Designing a minibinder against a Bacillota zinc-finger domain protein

The starting design is a 71-residue helical minibinder that lays its first and third helices against a transcription factor zinc-finger domain-containing protein from Bacillota. All structures and binding effects here are computed estimates, untested by experiment.

Target: MEFEKGSTRIYRCPICQVDTPHSIRGQRGETYAVLCTNCEGGALVNEDDLRLYQLRWEEELREILDSLERETTEGGYEDI

Starting design: RIKRIYRKLKAFLMMLKNELEQQEQSEEVEQLKELVEALLEIIDVVEETGNEAARKILVEYVKKLYKMYTQ

Backbone model:
Amino acid sequence: MEFEKGSTRIYRCPICQVDTPHSIRGQRGETYAVLCTNCEGGALVNEDDLRLYQLRWEEELREILDSLERETTEGGYEDI
Amino acid sequence: RIKRIYRKLKAFLMMLKNELEQQEQSEEVEQLKELVEALLEIIDVVEETGNEAARKILVEYVKKLYKMYTQ
């Protein structure tokens, strides 16, 4: 419903111990079945957790990209 | 720490690749998929060597892709 089958969302894979794309395989109520596309490990994830993790991931990614650009373009050699 | 940054960028690129594979295929989509695959290779080079020129290229193009993704 919120997450369409076959779509992909970033989530933490406990087997890989890193964030990986997870394929949405199905849902039962508020719980989604996802499959890590890196190791094929499955998980059941609450809808709110899946949504919040994706939002936080996007924010962290934006902060990372801003930080890297600042290092290369604004001459912030003192901040490593 | 820095490797964690590149792993997050790699995850984003992998997610974008998966999204592009689900779209209607066109020349534009195929060109984007090729760019994403090239950036995934560049990440490996940057992780192994720390090459500053490669890192600048990676950051520049990932930011462009991120803008397109969130637009």

Binder helix 1 spans the target's strands, around I10 and P21, and the hydrophobic helical face formed by target W57, L61, I64 and L68. Binder helix 3 covers target L65 and pairs with nearby glutamates. Each variant is made from the best design so far, called the parent. Residues belong to the binder unless marked as the target's.

The first variant combines A11->T, M15->F and L58->V. A11 touches target W57, M15 lies against target I10 and P21, and L58 has no steady contact. Predicted binding improves, making this the parent. T11 adds target I10 and D19, while F15 rests on target T8 and I10. Fuller packing against the strands may outweigh a lost salt bridge between K8 and target D19.

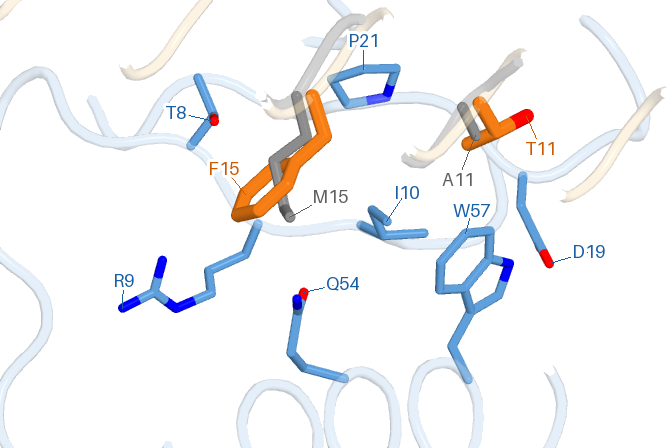
M15->F and A11->T near target T8, I10, D19 and W57, with old side chains gray, new ones orange and target residues blue. Here and below, any dashes link polar atoms that lie close in one sampled model; a bond that most other predictions lack is treated as absent in the text.

Next come T11->Y and N18->M. T11 sits among target I10, D19 and W57, and N18 touches target T8. We'd expect weaker binding than the parent's, so both are dropped. The variant has no reliable modeled placement, though tyrosine may be too large for the space at 11.

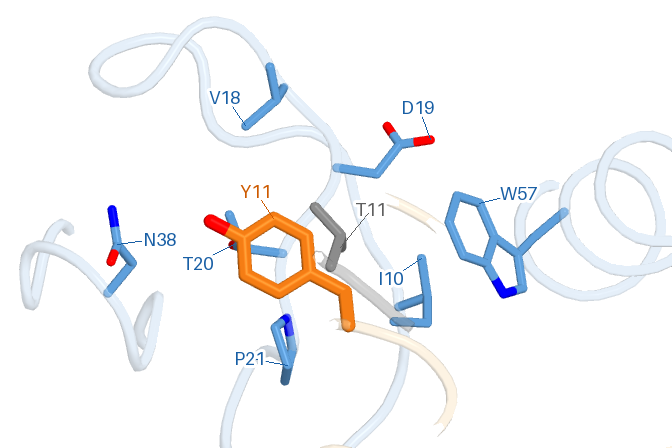
T11->Y beside target I10, D19, T20 and W57.

F12->L, F15->M and E19->D alter residues that contact, respectively, target W57 and L61, target T8 and I10, and target T8 through hydrogen bonds. With these mutations, computed binding comes out far weaker, and the parent stays. No dependable pose emerges. Removing two aromatic rings and shortening a hydrogen-bonding side chain could each contribute.

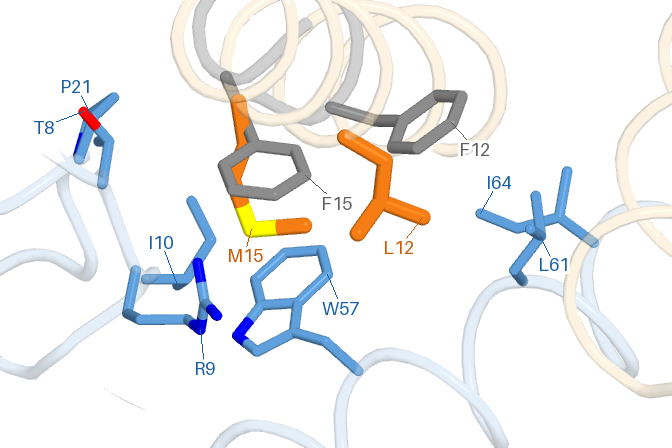
F15->M and F12->L with target T8, I10, W57 and L61.

Another variant carries I5->F, K8->I and T11->I. I5 touches target I64 and L68, K8 lies along target W57 and I64 and pairs with target E60, and T11 meets target I10, D19 and W57. In silico, affinity declines, and the variant is set aside. Its placement is uncertain, but isoleucine cannot supply lysine's salt bridge or reach.

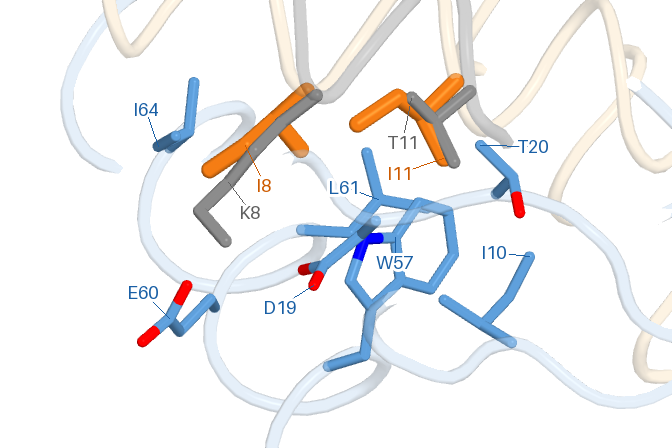
K8->I and T11->I near target I10, W57, E60 and I64.

N18->Q and E19->D change two contacts with target T8. Alongside them, Y66->A removes a ring that covers target L61, R62 and L65 and hydrogen-bonds to the backbone of target E58. The combination is predicted to hurt binding severely and is discarded. With no trustworthy pose, a gap left by alanine is only a plausible cause.

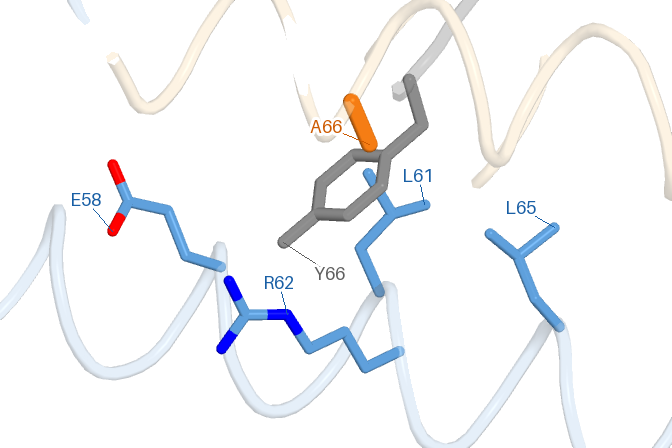
Y66->A opposite target E58, L61, R62 and L65.

I2->R replaces a residue without steady contacts, and Q22->R one that hydrogen-bonds to the backbone of target G6. The pair is predicted to benefit binding and is carried forward. R22 forms a salt bridge with target E4, bonds to the backbone of target K5 and lies along target G6 and S7. R2 finds no steady partner, so R22 looks the likelier contributor, though extra positive charge may generally suit this acidic target.

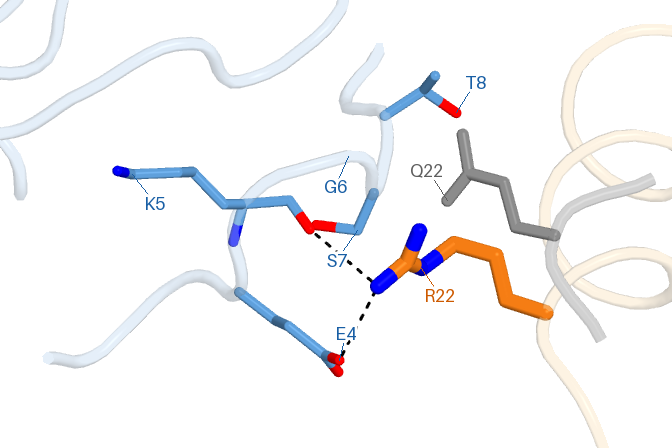
Q22->R beside target E4, K5, G6 and S7.

F15->L and R22->E follow. F15 now touches target T8, R9, I10 and Q54, and R22 holds target E4 through S7. Predicted binding weakens, leaving the parent in place. L15 keeps only target T8 and I10, and E22 merely grazes the strand. The smaller side chain at 15 and an acid near target E4 could both be costly.

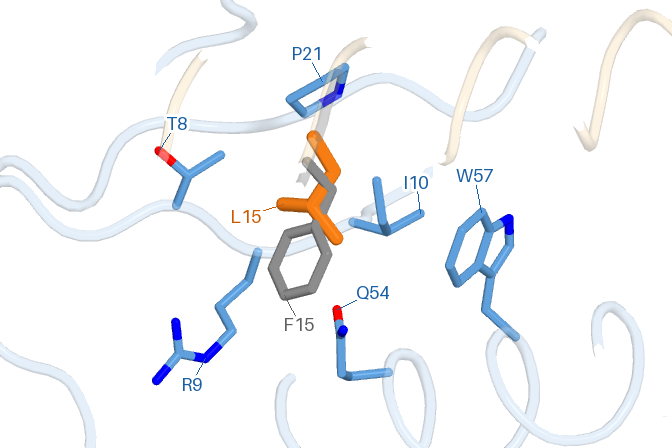
F15->L near target T8, R9, I10 and Q54.

T11->V, F12->M and E19->S come together. T11 contacts target I10, T20 and W57, F12 contacts target W57 and L61, and E19 pairs with target R9. We'd expect much weaker binding, so none is kept. The model settles on no convincing pose, and the loss of a hydroxyl, a ring and a salt bridge cannot be separated.

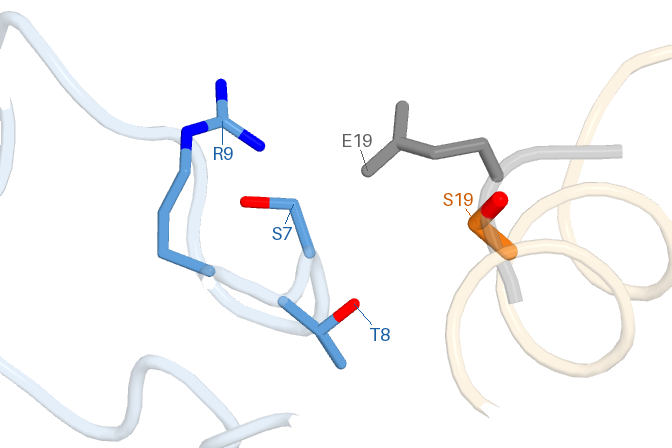
E19->S near target S7, T8 and R9, with the variant laid onto the parent's pose.

I5->K changes a residue touching target I64, and E19->N changes the partner of target R9. With this pair, modeled binding comes out stronger, giving a new parent. K5 lies across target I64 and L68, hydrogen-bonds to target S67 and forms salt bridges with target E71 and E78. Lysine seems suited here because its carbon chain covers hydrophobic surface while its tip reaches polar groups. N19 bonds to both backbone and side chain of target T8, which may also help.

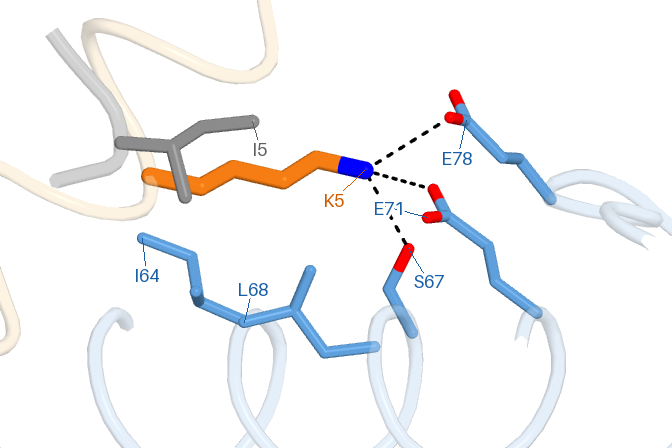
I5->K among target I64, S67, L68, E71 and E78.

R1->S alters a terminal residue with no steady contact, while K8->M replaces the lysine on target W57, E60 and I64. In silico, affinity improves, and both are retained. M8 keeps those neighbors and adds target L61, while R4 takes over the salt bridge to target E60. An uncharged chain probably fits this largely hydrophobic patch better.

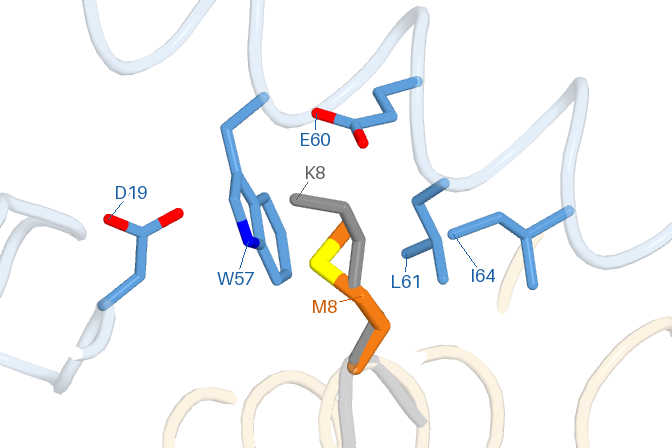
M8 replacing K8 near target W57, E60, L61 and I64.

M8->Y revisits that patch of target W57, E60, L61 and I64, paired with K33->L on helix 2, which has no steady target contact. The change is predicted to help binding and becomes the parent. Y8 covers the same residues and hydrogen-bonds to target E60. That bond may explain the gain, although an indirect effect of L33 remains possible.

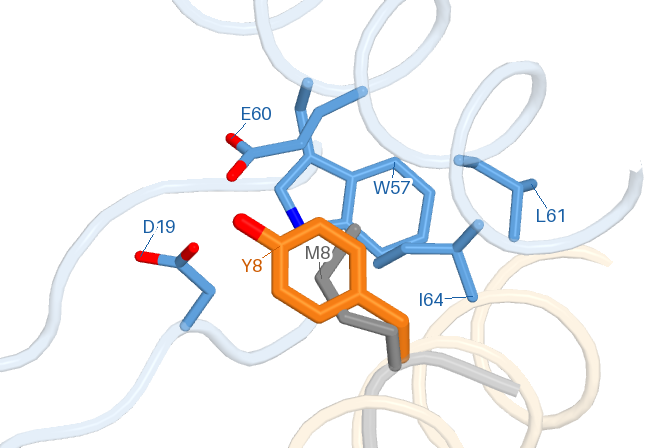
M8->Y near target W57, E60, L61 and I64.

Q23->M changes a loop residue without steady contacts. Y66->L replaces the ring on target L61, R62 and L65, with its bond to the backbone of target E58. The pair is predicted to be about neutral and is not adopted. L66 keeps target L61 and R62, while V59 and K63 pick up target L65, perhaps compensating for the smaller side chain.

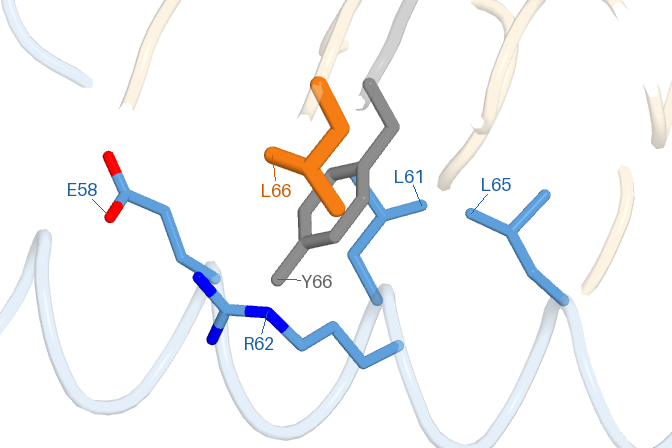
Y66->L opposite target E58, L61, R62 and L65.

Y66->L returns with Y8->M, Y69->H and T70->Q. Y66 and Y8 sit as just described, Y69 hydrogen-bonds to target Q54 and E58, and T70 has no steady contact. Predicted binding improves, and all four go forward. M8 gives up the bond to target E60, L66 rests on target E58, L61 and R62, H69 bonds to target E58, and Q70 bonds to target E58 and R62. These polar contacts at the end of helix 3 may drive the gain, so it does not establish methionine as better than tyrosine at 8.

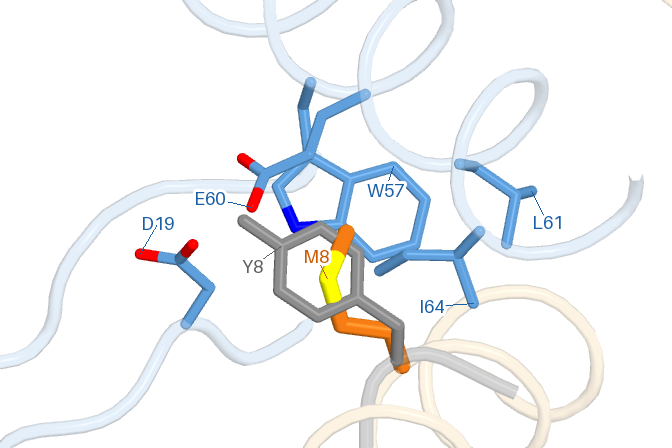
Y8->M near target W57, E60, L61 and I64.

F15->V shrinks the residue spanning target T8, R9, I10, P21 and Q54, and L66->R puts a charge against target E58, L61 and R62. We'd expect far weaker binding, and the parent stands. V15 loses target Q54. R66 turns toward target L65 and pairs with target D66 and E69, while M8 also loses target L61. The new salt bridges apparently cannot repay the lost packing.

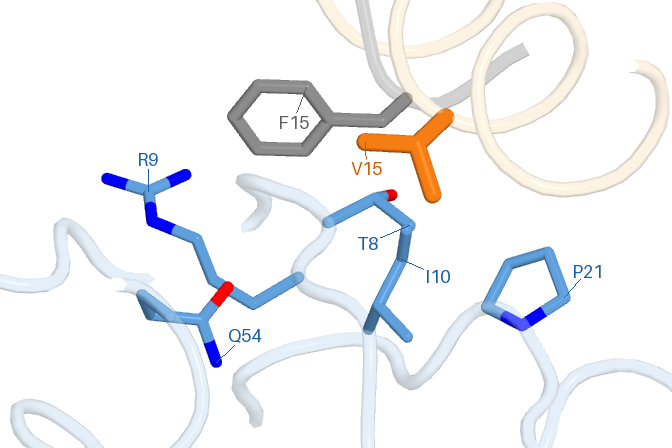
F15->V beside target T8, R9, I10, P21 and Q54.

K5->Y, T11->L, T49->A and E52->H are tried together. K5 touches target I64 and L68 and bonds to target S67, and T11 meets target I10, T20 and W57. T49 has no steady contact, and E52 only brushes the target near T72. With these, computed binding comes out weaker, so they are dropped. Y5 loses the hydrogen bond and the charge, while L11 adds target D19 and P21. Y6, R7 and R55 each lose a contact, suggesting that extra bulk shifts the fit.

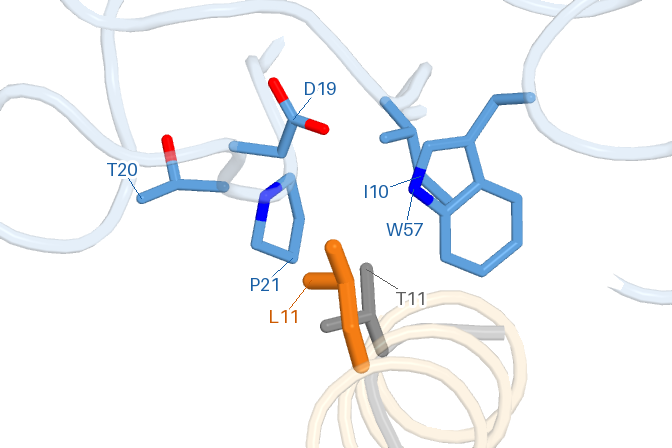
T11->L among target I10, D19, T20, P21 and W57.

K5->E reverses the charge beside target I64, S67 and L68, and F12->W enlarges the ring on target W57 and L61. In silico, affinity falls sharply, and neither is kept. E5 retains only target I64. W12 adds target I10, but M8 loses target L61. Repulsion from the target's glutamates and crowding by tryptophan are both plausible.

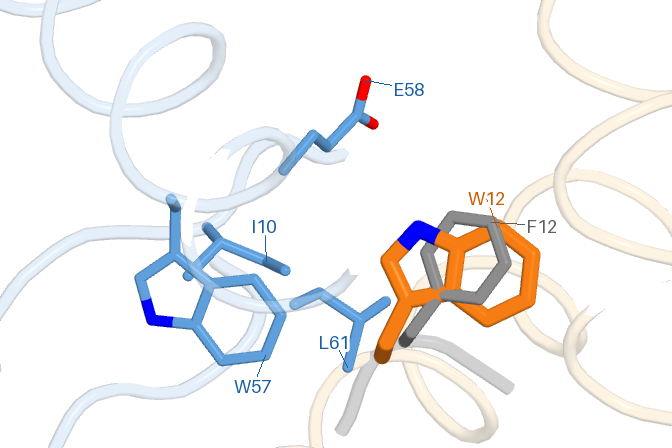
F12->W near target I10, W57, E58 and L61.

F12->Y adds a hydroxyl to the ring on target W57 and L61, and R22->Q replaces the arginine along target K5, G6 and S7. The change is predicted to hurt binding, and the parent remains. Y12 keeps the same neighbors, but Q22 touches only target G6, and H69 loses its bond to target E58. Shorter reach at 22 may matter, and the contacts do not reveal whether the hydroxyl costs anything.

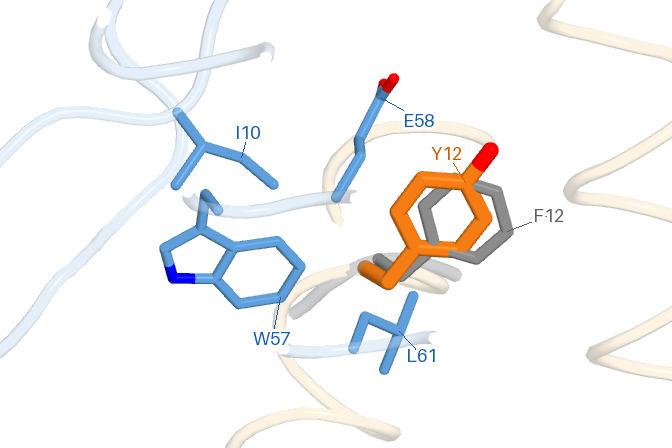
F12->Y near target I10, W57, E58 and L61.

The best design overall is the one formed by adding Y8->M, Y66->L, Y69->H and T70->Q to its parent. It has a confidently modeled interface and is predicted to bind far better than the start.

Final design: SRKRKYRMLKTFLMFLKNNLERQEQSEEVEQLLELVEALLEIIDVVEETGNEAARKIVVEYVKKLLKMHQQ

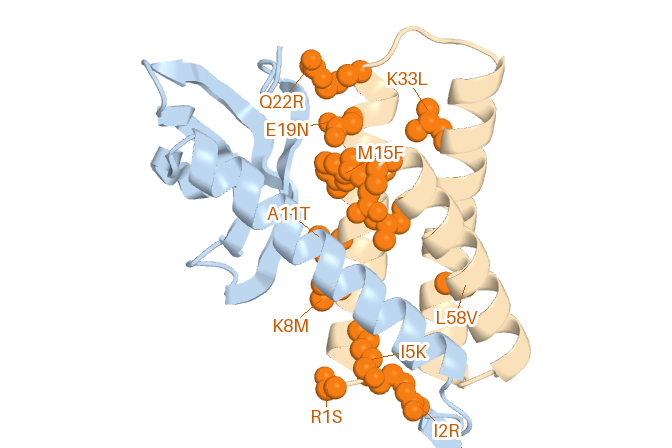
The final complex, with the target pale blue, the binder pale orange and side chains that differ from the start as orange spheres.

The predictions favor a hydrophobic center with polar edges, though mutations always came in groups, so each preference is an inference. The center takes methionine or tyrosine at 8 and phenylalanine at 12 against target W57 and L61, a compact threonine at 11, and phenylalanine at 15 over the target's strands. L9, V59 and V62 cover target L65, and leucine or tyrosine at 66 covers target L61. At the edges, the models favor lysine at 5, asparagine at 19 for target T8, arginine at 22 along the target's backbone, and hydrogen-bonding groups at 69 and 70 for target E58. R2, R4 and K63 complement the target's acids.

The predictions argue against acids at 5 or 22, aromatics at 5, larger or purely hydrophobic residues at 11, replacing either phenylalanine, aspartate or serine at 19, and alanine or arginine at 66. They also discourage trading central packing for a new salt bridge.